# Nanobody replacements against a ChsH2 OB-fold protein

Target, a ChsH2 C-terminal OB-fold domain-containing protein from Chloroflexota: MINEYKNGLTKNRIIGALCPKCETKFLLPRPICNVCNNNNLEHIELSGKGVVIGFTQVAVVPTKMSKIGFSAENPYWTCIVALEEGINIPAVLNVTGIDSFKQPFIGMKVSAVFGRENRIYFEPI

Starting nanobody, numbered sequentially: QVQLQESGGGLVQAGGSLRLSCAASGRSFIVLDMGWYRQAPGKERELVATITIYDTTNYADSVRGRFTIARDNAKNTVYLQMNSLNPEDTAVYYCNALIVNLRTFANYHYWGQGTQVTVSS

Structure prediction before any mutation:
Amino acid sequence: MINEYKNGLTKNRIIGALCPKCETKFLLPRPICNVCNNNNLEHIELSGKGVVIGFTQVAVVPTKMSKIGFSAENPYWTCIVALEEGINIPAVLNVTGIDSFKQPFIGMKVSAVFGRENRIYFEPI
Amino acid sequence: QVQLQESGGGLVQAGGSLRLSCAASGRSFIVLDMGWYRQAPGKERELVATITIYDTTNYADSVRGRFTIARDNAKNTVYLQMNSLNPEDTAVYYCNALIVNLRTFANYHYWGQGTQVTVSS
């Protein structure tokens, strides 16, 4: 299950699961629906599109992030994205590739970008 | 705390038109996808039309070309324009929305109470 998810990320795909009985969708492939206990779930590709539902600026950066240039003077954003499928993903939010004055806001439309080390971050659309 | 309220149903002659509306109200929420379903007496609830937050639409084959779904994100409202109605369209029409609660981050499908559409011959 987790290997299928990681393999999907290397192909720029987000692989989740759909329970055809109750129509619940899950971020990761899984054998059993924890809502209705159906054991015949389908793998689905998630859109990677959604909206920001929460965000924070990280100015006291972890060592890993400071090694790539983030600091109190160059902070980064984290967010929670609700995908249009109704699945929430915490991730880094990169707004630096758009107009220099744009800040995150609740409801900002974003799409997934597939980074190194099987990581997903989001960018404004 | 979020509620969906349908309106616009009623009795109409075959060949006529109706426009359904469904507004989401409440506090601290974002509406993701919205749609319309219907249930005729003695039948299962069936999909009529859906629309994503990016305005991508999907229609049941039985209504394609006659019904149009649209949304107004500023009002958290979805509309269903129903043209060329026939008696087989008679049903209770339900609004559905996938909604994010911004206080709990719980995502849930909400259903309206339904609005009756009756098409007479």

All structures and binding effects here are computed, and none is measured.

## Positions across the three CDR loops

The first trial puts tyrosine in place of binder Asn107 (CDR3), whose contacts are unknown because the starting design has no reliable pose. With this replacement, the nanobody is predicted to bind less strongly. The variant also fails to settle, so no contacts explain the decline.

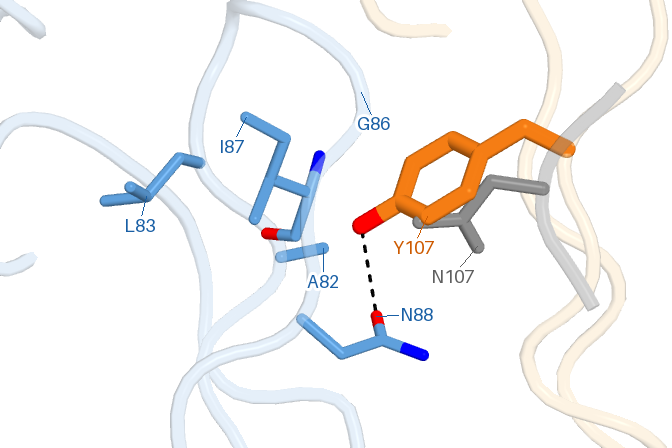
Tyrosine in place of Asn107 near target Gly86 and Asn88, with the old side chain gray, the new one orange and target residues blue. Dashes in these pictures mark polar contacts in a single prediction; the description keeps to bonds found in a majority of the models.

Next comes aspartate in place of binder Tyr54 (CDR2), likewise without known partners. Modelled binding is poorer. The pose remains uncertain, and the starting design stays the current lead.

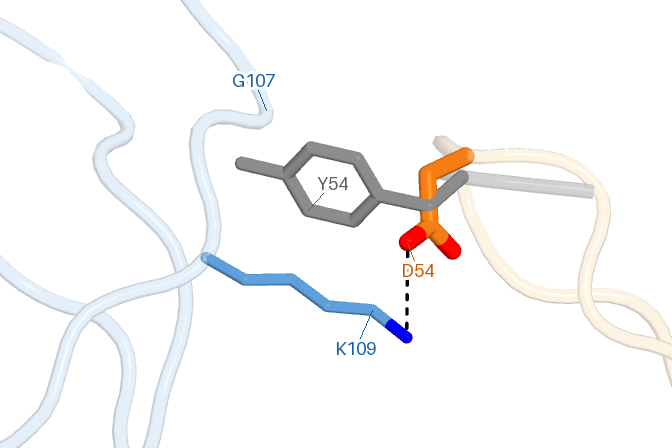
Aspartate in place of Tyr54 near target Gly107 and Lys109, with the old binder laid onto the new pose.

In CDR1, leucine goes in place of Ile30 and lysine in place of Leu32, neither with established contacts. Predicted binding strength shrinks. Without a dependable pose, the two effects remain unexplained.

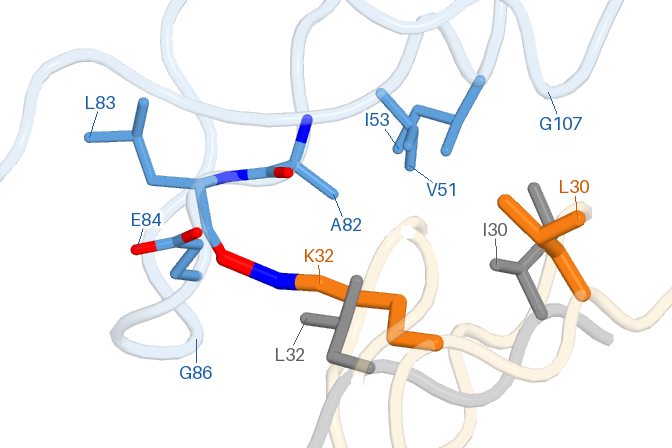
Leucine at 30 and lysine at 32 near target Val51, Ile53 and Glu84.

Another CDR1 trial has leucine in place of Asp33, whose partners are also unknown. Computed affinity improves, and this becomes the current lead. A credible pose appears, with Leu33 just grazing target Glu84. Removing a negative charge near that glutamate may matter more than the faint contact.

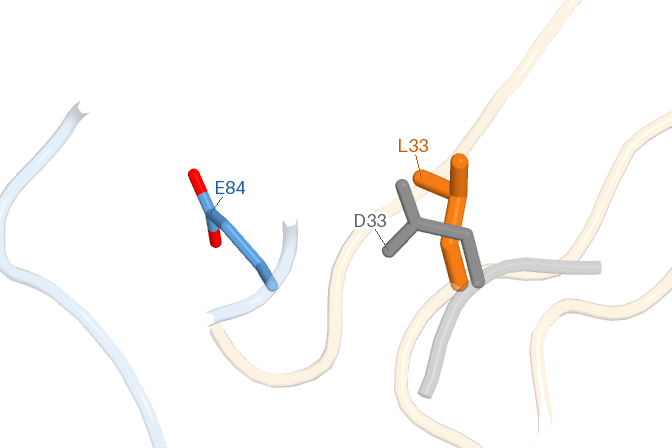
Leucine in place of Asp33 beside target Glu84.

## The target's Ile53 patch and acidic loop

CDR3 takes glutamine in place of Val100 and proline in place of Phe105. Val100 rests against target Ile53 and Ala82; Phe105 lies on target Ile53 and Ile80 and hydrogen-bonds through its backbone to Asn88. The predicted verdict is much worse binding. No clear pose survives. Glutamine may be too polar for this patch, and proline restricts the backbone, but either could be responsible.

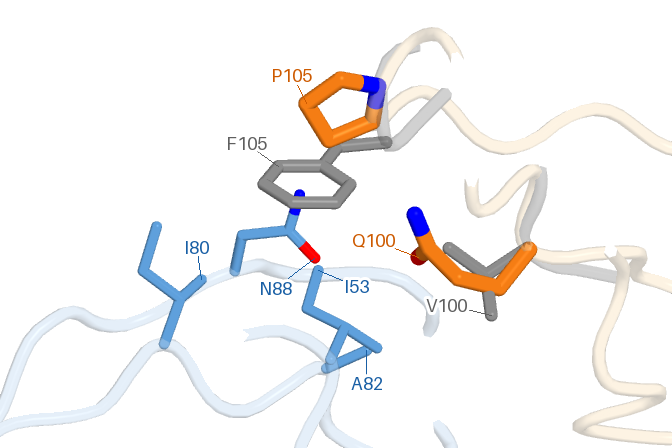
Glutamine at 100 and proline at 105 near target Ile53, Ile80, Ala82 and Asn88.

Glutamate then goes in place of CDR3 Leu98, which leans on target Glu85 and Gly86. The replacement is predicted to weaken binding. The nanobody docks differently, leaving Glu98 without a lasting contact, plausibly because the acidic loop repels it.

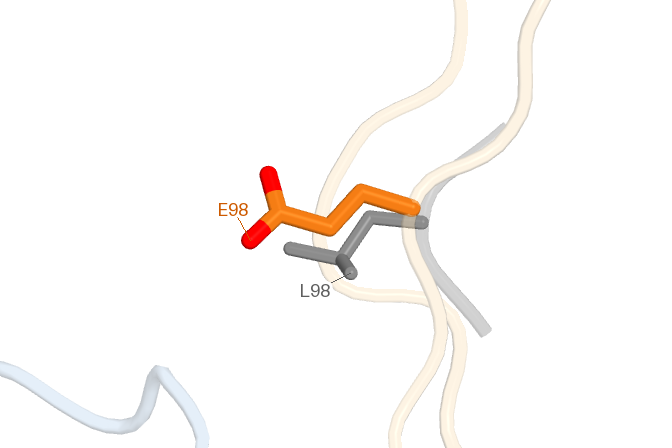
Glutamate in place of Leu98, with the old binder laid onto the new pose and no target residue close enough to draw.

The next trial pairs lysine in place of Thr52, a CDR2 residue touching target Glu84, with asparagine in place of Phe105 on the Ile53 patch. So edited, the nanobody is expected to bind far less strongly. The pose becomes unreliable. Lysine may be too long despite its complementary charge, or asparagine may cover too little of the patch.

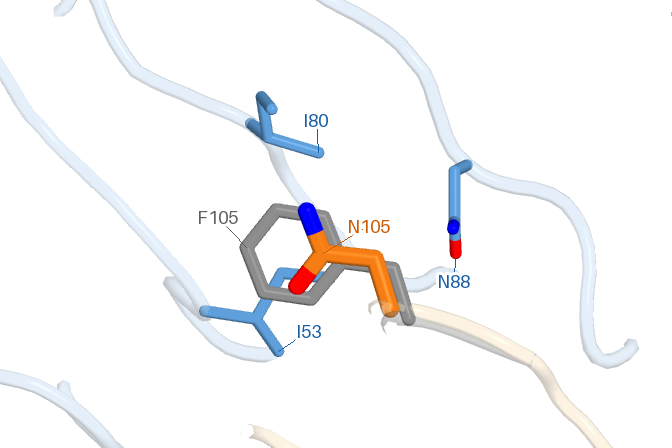
Asparagine in place of Phe105 near target Ile53, Ile80 and Asn88.

Arginine goes in place of CDR2 Thr56, which has no consistent contact, and histidine in place of Phe105, the ring against target Ile53 and Ile80. Modelled binding is better, and both replacements enter the current lead. Arg56 forms a salt bridge with target Glu84, which binder Leu32 now touches too. His105 gives up Ile80, keeps the Ile53 packing and Asn88 bond, and adds a hydrogen bond to the target Ile53 backbone. Either new polar interaction could account for the gain.

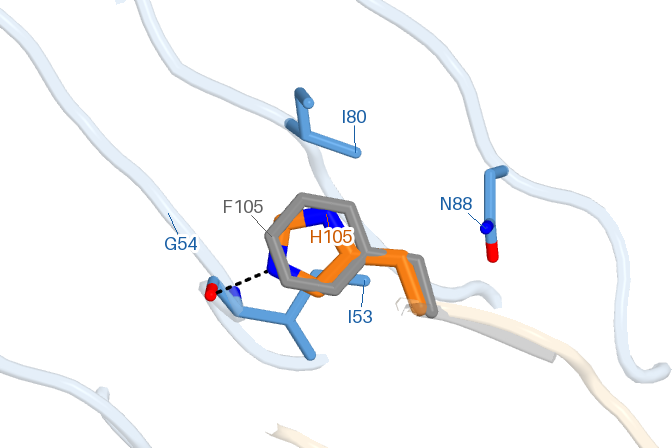
Histidine in place of Phe105 beside target Ile53, Ile80 and Asn88.

## Around target Val51, Ala82 and Ile106

CDR1 receives valine in place of Ile30, which touches target Val51, and tyrosine in place of Leu32, which meets Ala82 and Glu84. Predicted binding strength shrinks sharply. The model finds no convincing pose. Valine may underfill its site or tyrosine may crowd its neighbours.

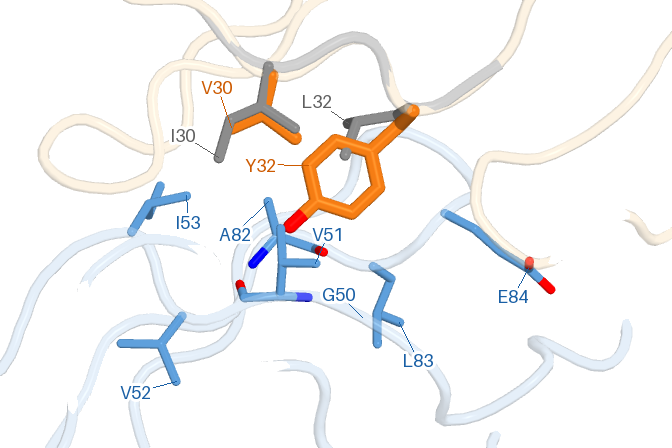
Valine at 30 and tyrosine at 32 near target Val51, Ala82 and Glu84, with the variant laid onto the earlier pose.

In CDR3, isoleucine goes in place of Val100, against target Ile53 and Ala82, and tyrosine in place of Leu102, against target Ile53 and Ile106. Computed affinity worsens greatly. The docking is again uncertain. Both side chains grow, suggesting limited room at one or both sites.

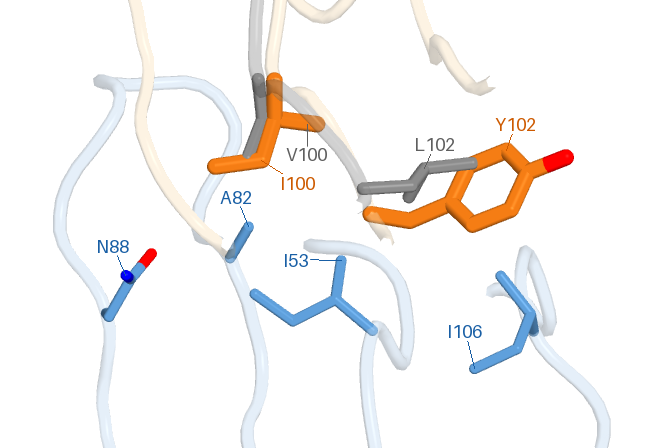
Isoleucine at 100 and tyrosine at 102 near target Ile53, Ala82 and Ile106.

Tryptophan in place of binder Ile30, beside target Val51, accompanies asparagine in place of His105, which bonds to target Ile53 and Asn88. The predicted verdict is far worse binding. No stable placement emerges. Tryptophan may be too bulky, though this is also the second steep decline involving Asn105, which lacks a ring.

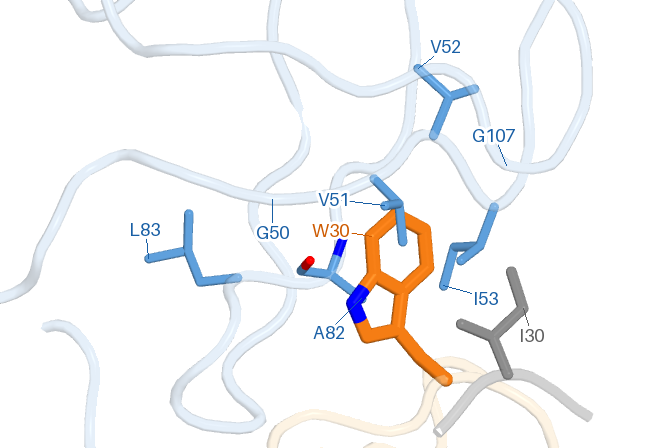
Tryptophan in place of Ile30 near target Val51 and Ala82, with the variant laid onto the earlier pose.

## The target's lysines and Asn88

This trial puts glutamate in place of binder Tyr54 and serine in place of Asn107. Tyr54 lies against target Lys49, Gly50, Lys109 and Ile125 and hydrogen-bonds to the Gly50 and Val110 backbones. Asn107 touches target Gly86 and hydrogen-bonds to Asn88. The pair is predicted to weaken binding substantially. Glu54 keeps only the lysine and Ile125 packing, Ser107 only Gly86, and His105 loses its hydrogen bond to target Ile53. The missing ring, the shorter reach at 107, or both may be responsible.

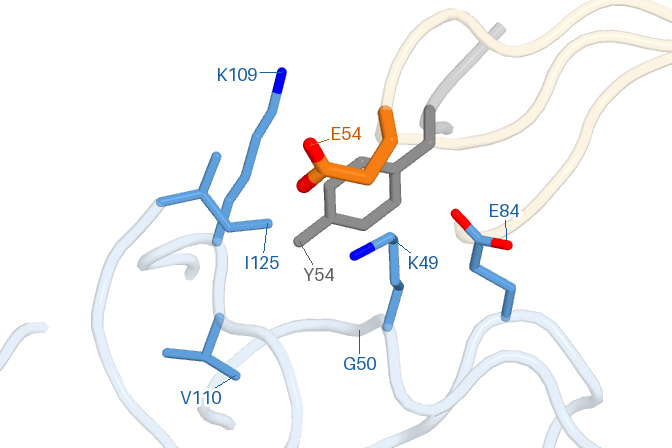
Glutamate in place of Tyr54 among target Lys49, Gly50, Lys109 and Ile125.

Histidine alone now goes in place of binder Asn107, the partner of target Gly86 and Asn88. The nanobody is expected to bind far less strongly. This single replacement leaves no trustworthy pose, suggesting that the small amide fits where a ring does not.

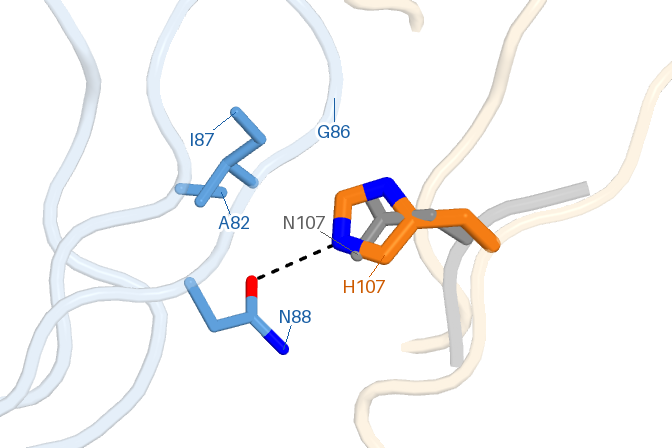
Histidine in place of Asn107 near target Gly86 and Asn88.

Lysine goes in place of binder Leu33, which grazes target Glu84, and phenylalanine in place of Tyr54, with its packing between the lysines and two hydrogen bonds. Modelled binding is better, and the current lead takes both. Phe54 keeps the packing and adds target Glu84 but loses the hydrogen bonds, so the ring seems to matter more than the hydroxyl. Lys33 sits near the like-charged target Lys25. These contacts do not readily explain the gain.

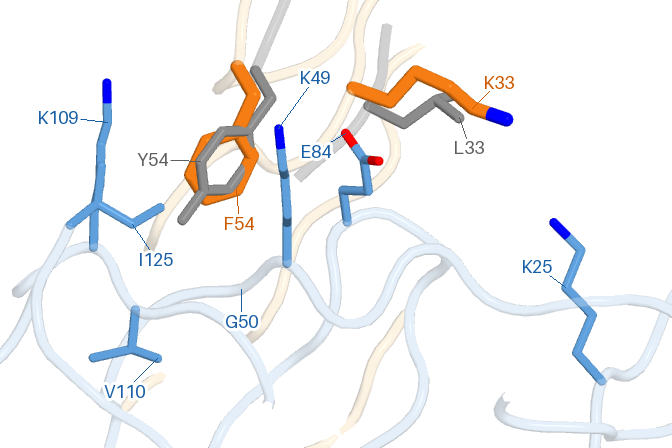
Phenylalanine at 54 and lysine at 33 with target Lys25, Lys49, Glu84 and Lys109.

Proline in place of CDR1 Val31, which has no regular partner, is combined with histidine in place of Asn107, at target Gly86 and Asn88. Predicted binding strength shrinks steeply. The pose shifts: Pro31 gains no steady contact, and His107 only brushes target Lys67 and Ile68. Binder Ile53 loses its backbone bond to target Lys109, while Arg56 and Leu98 lose their interactions with Glu85. Histidine probably suffices to explain this, given its earlier effect alone.

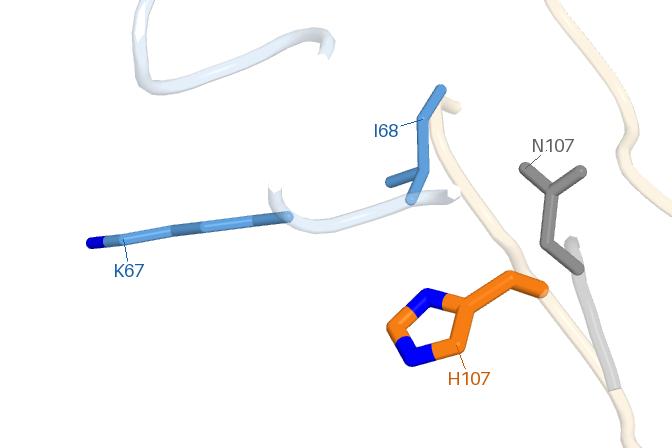
Histidine in place of Asn107 near target Lys67 and Ile68, with the old binder laid onto the new pose.

## What the target favors

The best design overall carries Lys33, Phe54, Arg56 and His105: QVQLQESGGGLVQAGGSLRLSCAASGRSFIVLKMGWYRQAPGKERELVATITIFDRTNYADSVRGRFTIARDNAKNTVYLQMNSLNPEDTAVYYCNALIVNLRTHANYHYWGQGTQVTVSS

It is predicted to bind far better than the start, with moderate confidence in its interface.

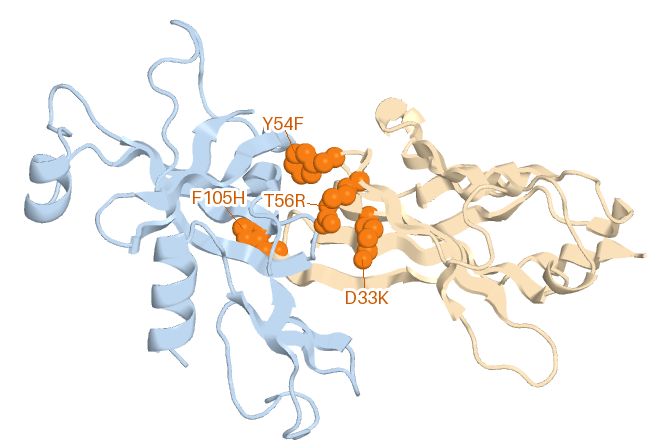
The final complex, with the target pale blue, the binder pale orange and side chains differing from the start as orange spheres.

The predictions favor aliphatic binder residues of the original size: Ile30 on target Val51, Leu32 on Ala82, and Val100 and Leu102 around target Ile53. They favor a hydrogen-bonding ring at binder 105, asparagine at 107 for target Asn88, and an aromatic ring at 54 between target Lys49 and Lys109, where binder Ile53 adds a backbone bond. The target's acidic Glu84–Glu85 loop suits salt bridges from Arg56, a hydrogen bond from Thr52 and packing from Leu98.

Single replacements argue against acids at binder 33, 54 and 98 and against rings at 107. Less certainly, since they come only in pairs, the predictions disfavor resizing the aliphatic residues, lysine at 32 or 52, and proline or asparagine at 105.